# Side-chain replacements in a nanobody against a DUF2262 protein

The target is a DUF2262 domain-containing protein from Eubacteriales.

Target sequence, possibly a single domain: MIKFDEELELYTTEIDGVIFTWEEEPPKDAEEQAAEAAANYRERLPEIIAFMLPSLRQMYGEVTAEEAARKIGRPSIDLDAGQVSYCEQRFDDMHIFSFEFSGDDFQELDYLSIDG

Starting nanobody, numbered sequentially rather than by an antibody scheme: QVQLVESGGGLVQAGGSLRLSCAVSGRTSSLAAVGWFRQAPGKEREFVAGIHWRFGKPYVADSAKGRFTISRDNAKNSVYLQMDSLKPEDTALYYCAAIRPGLFTDFEDEDDYDYWGQGTQVTVSS

In silico complex, binder last:
Amino acid sequence: MIKFDEELELYTTEIDGVIFTWEEEPPKDAEEQAAEAAANYRERLPEIIAFMLPSLRQMYGEVTAEEAARKIGRPSIDLDAGQVSYCEQRFDDMHIFSFEFSGDDFQELDYLSIDG
Amino acid sequence: QVQLVESGGGLVQAGGSLRLSCAVSGRTSSLAAVGWFRQAPGKEREFVAGIHWRFGKPYVADSAKGRFTISRDNAKNSVYLQMDSLKPEDTALYYCAAIRPGLFTDFEDEDDYDYWGQGTQVTVSS
């Protein structure tokens, strides 16, 4: 069920531990799209973590894939922008991690940033 | 452009509380973050707290952690710094500042901030 978050001014929903956001009113099939994306995210997670690890290691030192999976927290996904953000990551209390993706299944990942 | 106006400063006794406000006007949808800095007489300006604009994720400097809280009110285009358990060493001119859209890597680096307010004075008496 998609709700409007007045503090963030974003439409939001959560499916299976994956947060989705929209800046404008979502399309009629948004929940179906989000459910498919949540399943694809979970299936692709090991590859997503491998993509993030070099930057996480540069910032935080020794980091294993298991530690990253445990500490990156719930993703927040903007399907319209093709962006994943980790606002709940537990490596520190300052940064948000973000990357861009294309397609429906997260195979094309790029532009990892650590902002904070 | 973006304009920042601070308010809420004043004189308060040690142990007291104040809430500073930063009214943000202009192209507010185009900010990456807002932060609070302070400068006591004879000292360098230092970071106090910041907040990511899109997701509202706060960060508070170690010197203020546990005592200060930063928040955003989107309806009023405002950022607040709630200061509790104030100490005389918190006496300073407090500045609100904002970062343009794009990637930034360090809340505490004042060179990342593109817009600055004029400041509001906070004086904590013993």

Every structure and outcome here reflects a computer model's view of the interface, not a laboratory measurement.

## 1. p.His52Phe

Binder His52, in CDR2, hydrogen-bonded to the backbone of target Met94 and lay against Ile96. The mutant was predicted to bind far worse than the baseline, initially the starting design. It could not be placed reliably on the target. Phenylalanine lacks histidine's ring nitrogens, so the backbone bond was probably forfeited.

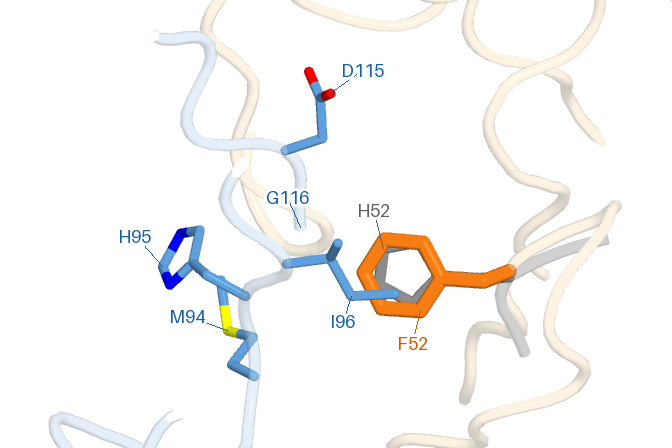
Replacement p.His52Phe near target Met94 and Ile96, with the old side chain gray, the new one orange and target residues blue. Each close-up shows one of several predicted models, with close polar atoms joined by dashes; only those that persist from model to model count as bonds in the text.

## 2. p.Arg54Lys/p.Leu103Arg

Binder Arg54, in CDR2, formed salt bridges with target Glu23 and Asp78, while Leu103, in CDR3, rested on target Ser113. Predicted affinity increased, and this mutant became the baseline.

Lys54 kept the salt bridges and leaned on target Leu10. Arg103 found no stable partner, and binder Phe104 lost its backbone bond to target Gly116, as did Phe107 its contact with Met94. The contacts point toward lysine as the contributor, but this pairing could not separate the replacements.

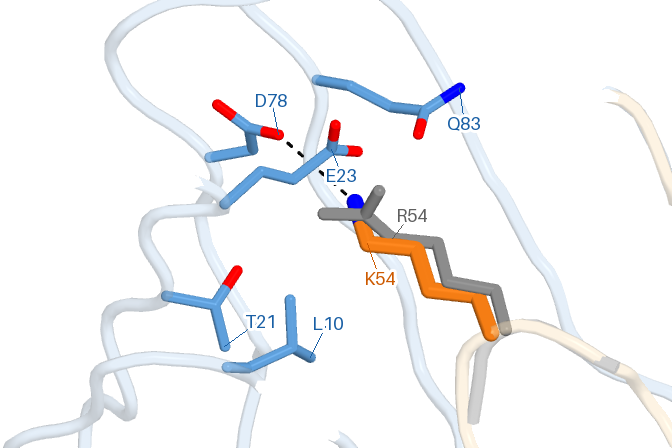
Replacement p.Arg54Lys with target Leu10, Glu23 and Asp78.

## 3. p.Lys54Asp/p.Phe104Thr

Binder Lys54 paired with target Glu23 and Asp78, and Phe104, in CDR3, lay over target Asp115 and Gly116. The combination was computed to be highly unfavorable, with no dependable binding geometry. Aspartate would be expected to repel the acids that lysine had attracted, although the threonine may also have contributed.

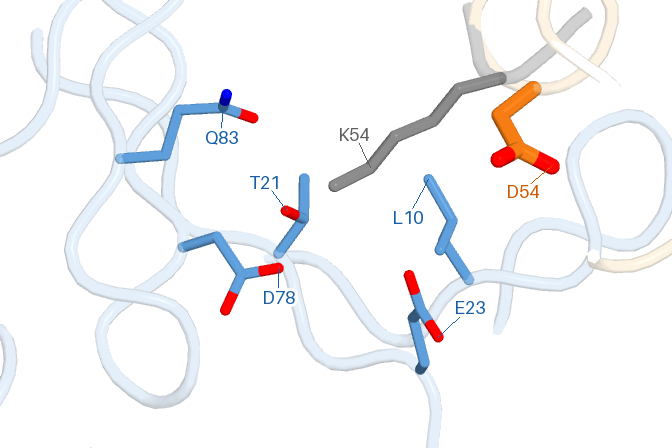
Replacement p.Lys54Asp laid onto the earlier design's pose, near target Glu23 and Asp78.

## 4. p.His52Phe/p.Lys57Arg

Binder His52 bonded to the backbone of target Met94, and Lys57, also in CDR2, to that of Cys87 and His95. Both touched target Ile96. This mutant was far inferior by the score, and its placement was uncertain. Phe52 alone had been similarly disruptive, so little could be learned about the arginine.

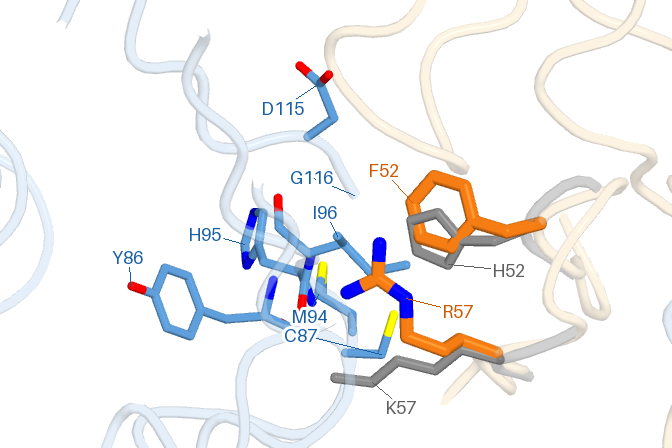
Replacements p.His52Phe/p.Lys57Arg laid onto the earlier design's pose, near target Cys87, Met94, His95 and Ile96.

## 5. p.Asp106Ser

Binder Asp106, in CDR3, only grazed target Gly116. Predicted affinity was essentially unchanged, and the baseline stayed. Serine made the same marginal contact, suggesting that this side chain did little at the interface in this design.

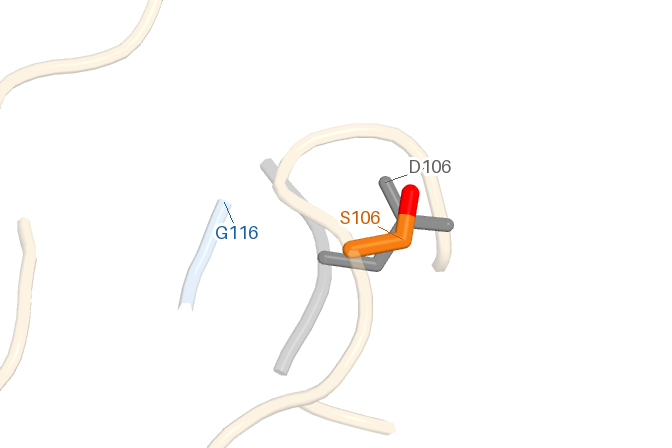
Replacement p.Asp106Ser beside target Gly116.

## 6. p.His52Phe/p.Phe104His

Binder His52 engaged target Met94 and Ile96, while Phe104 covered target Asp115 and Gly116. Together the replacements were predicted to impair binding severely. No trustworthy complex emerged, as with every earlier mutant carrying Phe52, so the effect of His104 remained unknown.

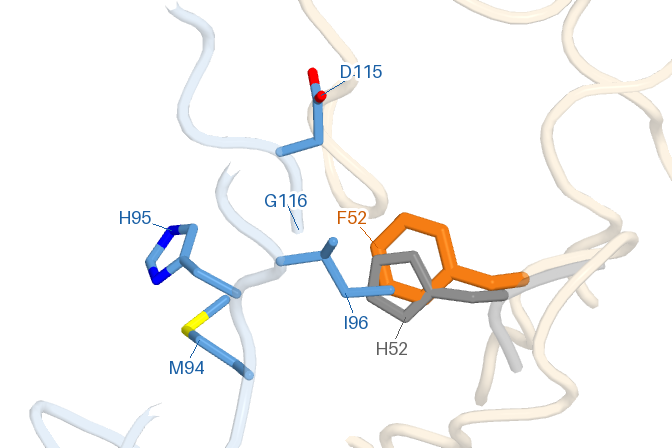
Replacement p.His52Phe near target Met94, His95 and Ile96.

## 7. p.Lys54Ala

Binder Lys54 lay along target Leu10 and offered its charge to Glu23 and Asp78. The mutant was predicted to bind worse. Alanine merely brushed target Leu8, leaving the acids without their partner. A long, positive side chain seemed useful here, though the modelled complex survived without one.

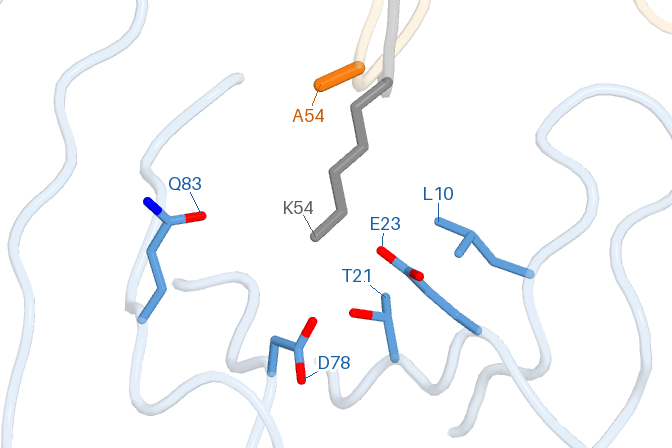
Replacement p.Lys54Ala with target Leu10, Glu23 and Asp78.

## 8. p.His52Trp

Binder His52 sat against target Ile96, bonded to the Met94 backbone. With tryptophan, predicted affinity decreased sharply, and the model could not settle on an arrangement. Tryptophan can donate a hydrogen bond, but its larger ring system probably could not fit with the donor in the same place.

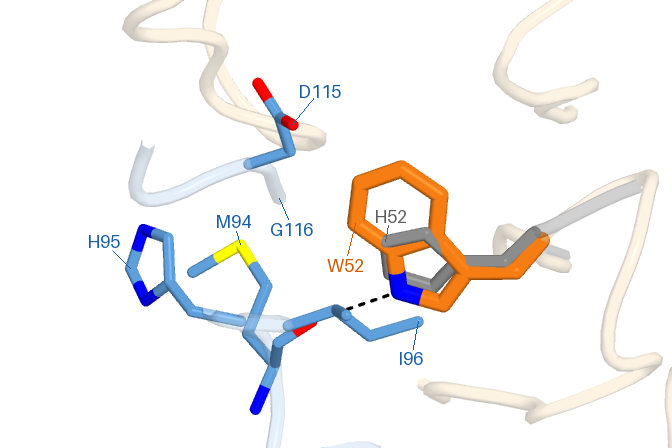
Replacement p.His52Trp near target Met94, His95 and Ile96.

## 9. p.Asp106Asn

Binder Asp106 had only a glancing contact with target Gly116. The mutant was level with the baseline by the score and was not retained. Asparagine was equally peripheral, although binder Phe107 regained its contact with target Met94. As with serine, removing this charge appeared to matter little in this setting.

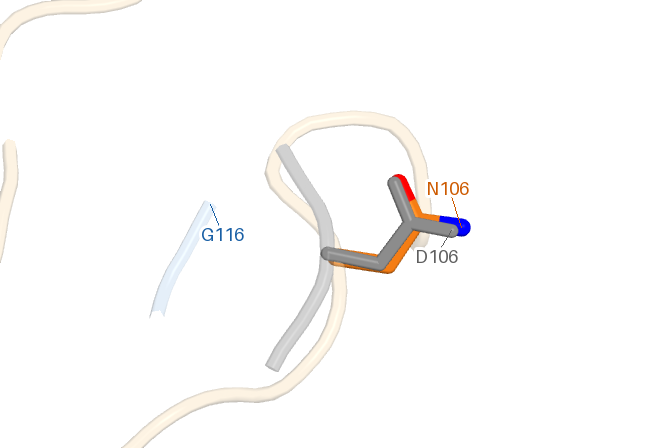
Replacement p.Asp106Asn beside target Gly116.

## 10. p.Lys57Arg

Binder Lys57 donated hydrogen bonds to the backbone of target Cys87 and His95 and lay against Ile96. Arginine was computed to be strongly unfavorable.

It kept the Cys87 bond and the Ile96 contact, bonded to the backbone of target Gln89 and Asp92, and touched Asp93, but lost His95. The site may suit lysine's compact amino group better than a broad guanidinium. New hydrogen bonds need not compensate for a displaced one.

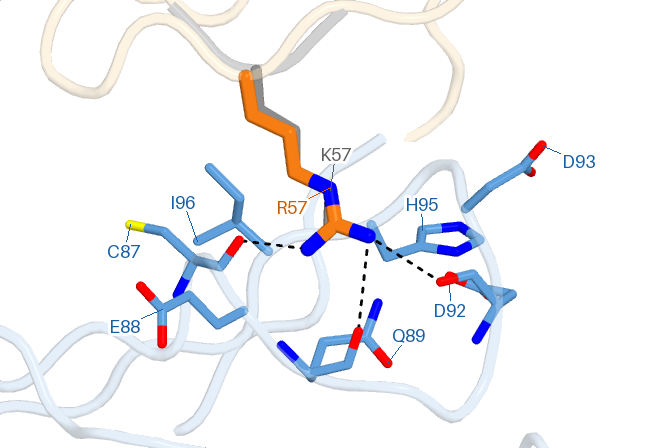
Replacement p.Lys57Arg among target Cys87, Gln89, Asp92, His95 and Ile96.

## 11. p.Lys54Arg

Binder Lys54 touched target Leu10 and formed salt bridges with Glu23 and Asp78. Restoring the original arginine gave a mutant that was inferior by the score. Arg54 kept all these contacts and also pressed against Glu23, so the contacts do not explain the decline. The comparison did isolate a preference for lysine when binder Arg103 was present.

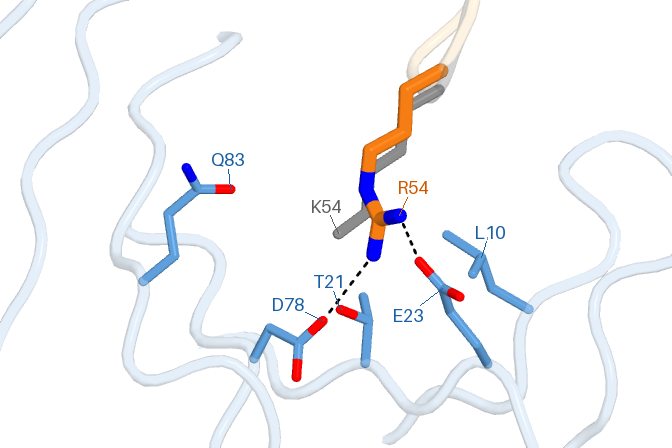
Replacement p.Lys54Arg with target Leu10, Glu23 and Asp78.

## 12. p.His52Trp/p.Gly56Ser

Binder His52 bonded to the backbone of target Met94, and Gly56, in CDR2, skimmed target Leu8. The pair was predicted to bind much worse and yielded no credible docking arrangement. Trp52 had done the same alone. Serine offered no rescue, but its own effect could not be judged.

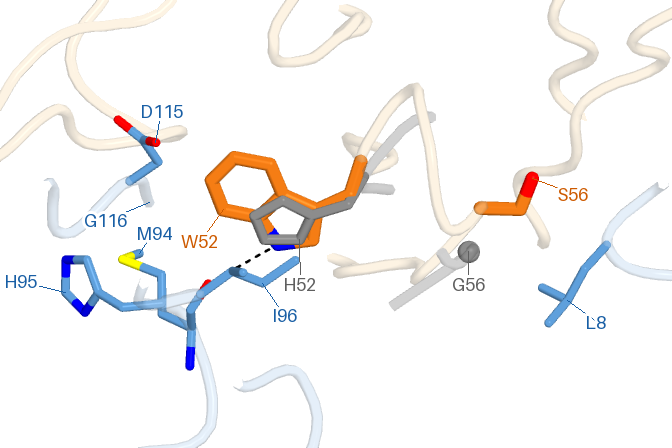
Replacements p.His52Trp/p.Gly56Ser near target Leu8, Met94 and Ile96.

## 13. p.Phe104Asp

Binder Phe104 rested on target Asp115 and Gly116. Aspartate was predicted to improve binding and was carried into the baseline.

Its side chain hydrogen-bonded to the backbone of target Ile114, and its own backbone bonded to Ser113 and Asp115. Binder Arg103 now lay against target Tyr111 and bonded to the Leu112 backbone, while the backbone of binder Thr105 bonded to target Asp115. A short hydrogen-bond acceptor apparently let CDR3 settle along this strand, outweighing any repulsion from Asp115.

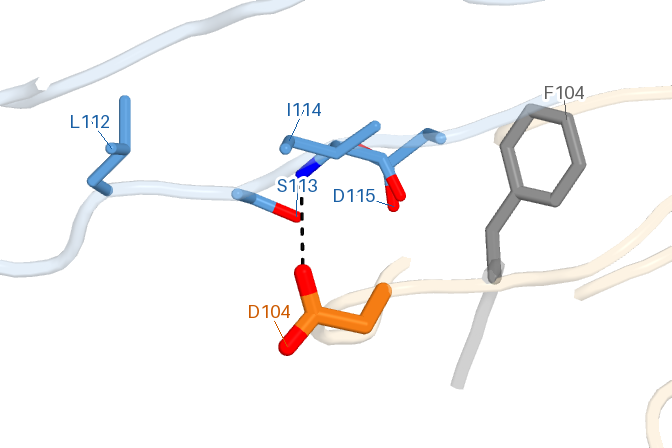
Replacement p.Phe104Asp, with the old binder laid onto the new pose, beside target Ser113, Ile114 and Asp115.

## 14. p.Phe107Met

Binder Phe107, in CDR3, contacted target Met94 and Gly116 and shared a backbone hydrogen bond with the latter. Predicted affinity decreased steeply with methionine. The Gly116 interactions persisted, and binder His52 also came to touch that residue, but position 107 no longer reached Met94. A flexible chain was probably a poor substitute for a broad, rigid ring.

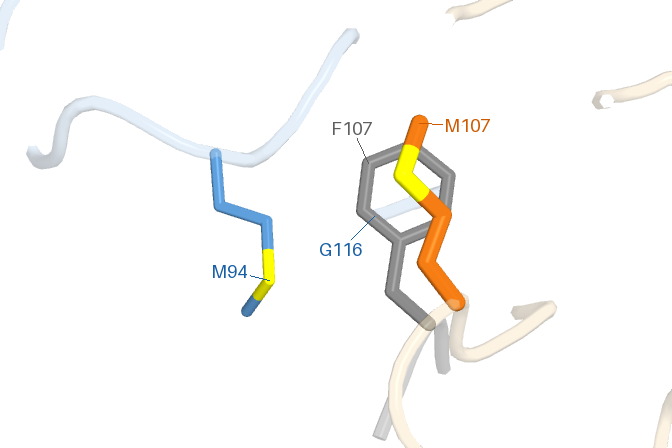
Replacement p.Phe107Met with target Met94 and Gly116.

## 15. p.Asp106Ser

Binder Asp106 still made only slight contact with target Gly116. This time the mutant was superior by the score, and it became the baseline.

Serine remained just as marginal, so direct contacts do not account for the gain. With binder Asp104 now present, shedding a nearby negative charge may have eased repulsion within the loop or from the acidic target. A neutral replacement can be worth retesting after its surroundings change.

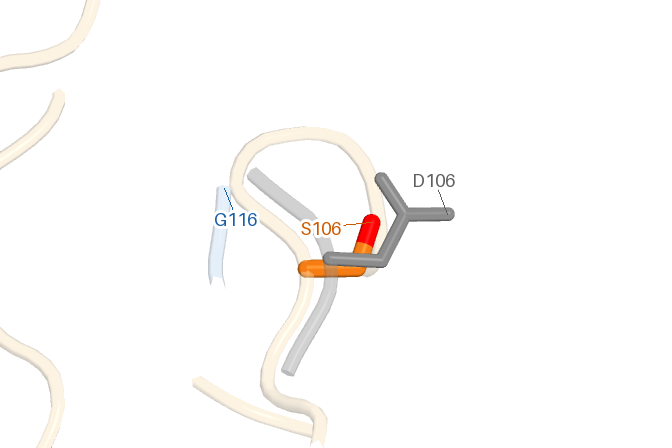
Replacement p.Asp106Ser next to target Gly116.

## 16. p.Gly56Thr

Binder Gly56 lay at the fringe of target Leu8. Threonine was predicted to impair binding greatly.

It gained a hydrogen bond to target Glu7, but binder His52, Lys54 and Arg103 lost their respective contacts with target Asp115, Leu10 and the Leu112 backbone. Binder Asp104 also came close to the like charge of target Asp115. A branched side chain may have distorted a loop that relied on glycine's flexibility, shifting the wider interface.

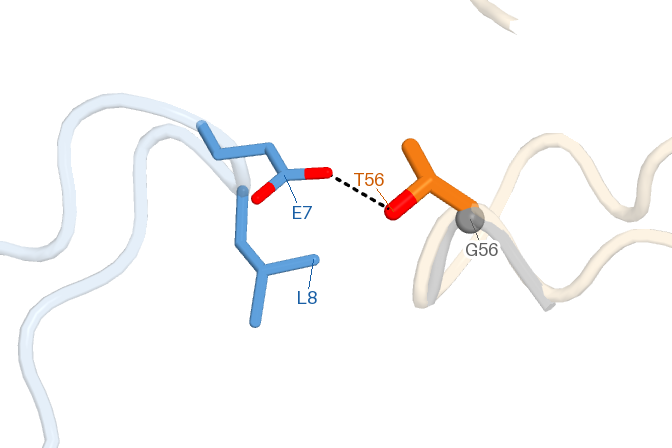
Replacement p.Gly56Thr near target Glu7 and Leu8.

## 17. p.Phe55His

Binder Phe55, in CDR2, lay across target Ser76, Ser85, Cys87 and Ile96. The replacement was computed to be very unfavorable.

Histidine added a hydrogen bond to Ser85 and kept the other contacts except Ser76. In CDR3, binder Thr105 gained bonds to the backbone of target Ile114 and Gly116, and binder Glu108 reached target Met94, but Arg103 lost its hold on target Tyr111, Leu112 and Ser113. The smaller, polar ring probably covered this partly hydrophobic patch less well.

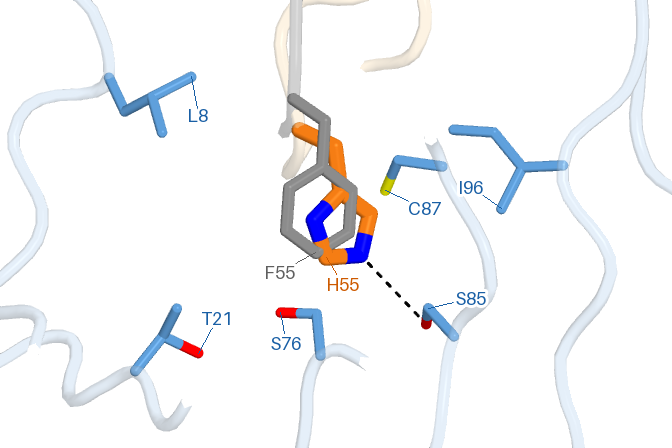
Replacement p.Phe55His with target Ser76, Ser85, Cys87 and Ile96.

## 18. p.Phe107His

Binder Phe107 spanned target Met94 and Gly116. The histidine mutant was predicted to bind far worse.

Like methionine, it held Gly116 but lost Met94. Binder Lys57 now touched target Met94 but lost its bond to the His95 backbone, while binder His52 lost its Met94 bond and Asp115 contact. A large nonpolar ring here may support the neighboring CDR2 interactions.

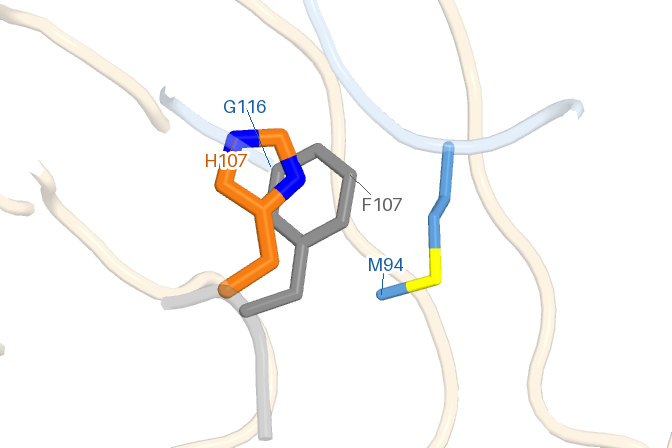
Replacement p.Phe107His with target Met94 and Gly116.

## The resulting design

The best design was mutant 15, carrying p.Arg54Lys/p.Leu103Arg/p.Phe104Asp/p.Asp106Ser. It was predicted to bind far better than the starting nanobody, and its interface was modelled with confidence.

Final sequence: QVQLVESGGGLVQAGGSLRLSCAVSGRTSSLAAVGWFRQAPGKEREFVAGIHWKFGKPYVADSAKGRFTISRDNAKNSVYLQMDSLKPEDTALYYCAAIRPGRDTSFEDEDDYDYWGQGTQVTVSS

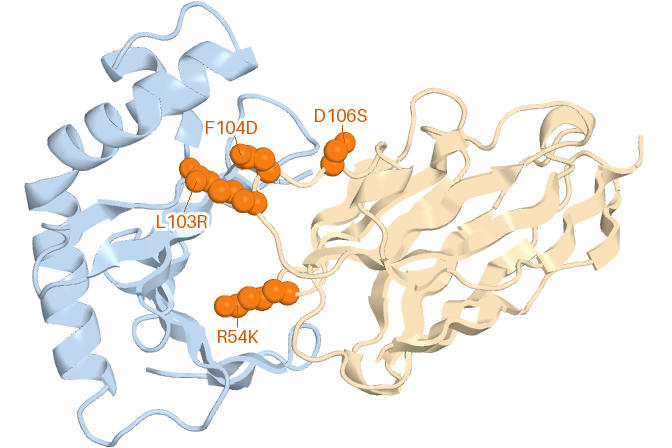
The whole final complex, with the target pale blue, the binder pale orange and side chains that differ from the start as orange spheres.

## What the predictions favored for this target

In CDR2, the predictions favored binder His52 and Lys57 for hydrogen bonds to the target backbone at Met94, His95 and Cys87, and hydrophobic Phe55 over Cys87 and Ile96. Position 54 did best as lysine, which in the final model lay on target Leu10 and paired with Asp78. Binder Tyr59 and Lys65 near target Asp93, and Asn74 near target Leu8 and Glu9, also made contacts but were never varied.

In CDR3, they favored short, polar Asp104, flanked by Arg103 and Thr105, bonding along the target from Leu112 to Gly116, although Arg103 was never tested alone. Position 107 did best as phenylalanine against target Met94, and small, uncharged Ser106 helped once Asp104 was present.

The predictions argued against larger aromatics at binder position 52, loss of the positive charge at 54, threonine at 56, arginine at 57, and smaller polar rings or flexible chains where histidine and methionine were tried in place of Phe55 or Phe107. An added hydrogen bond was not enough when established contacts were lost with it.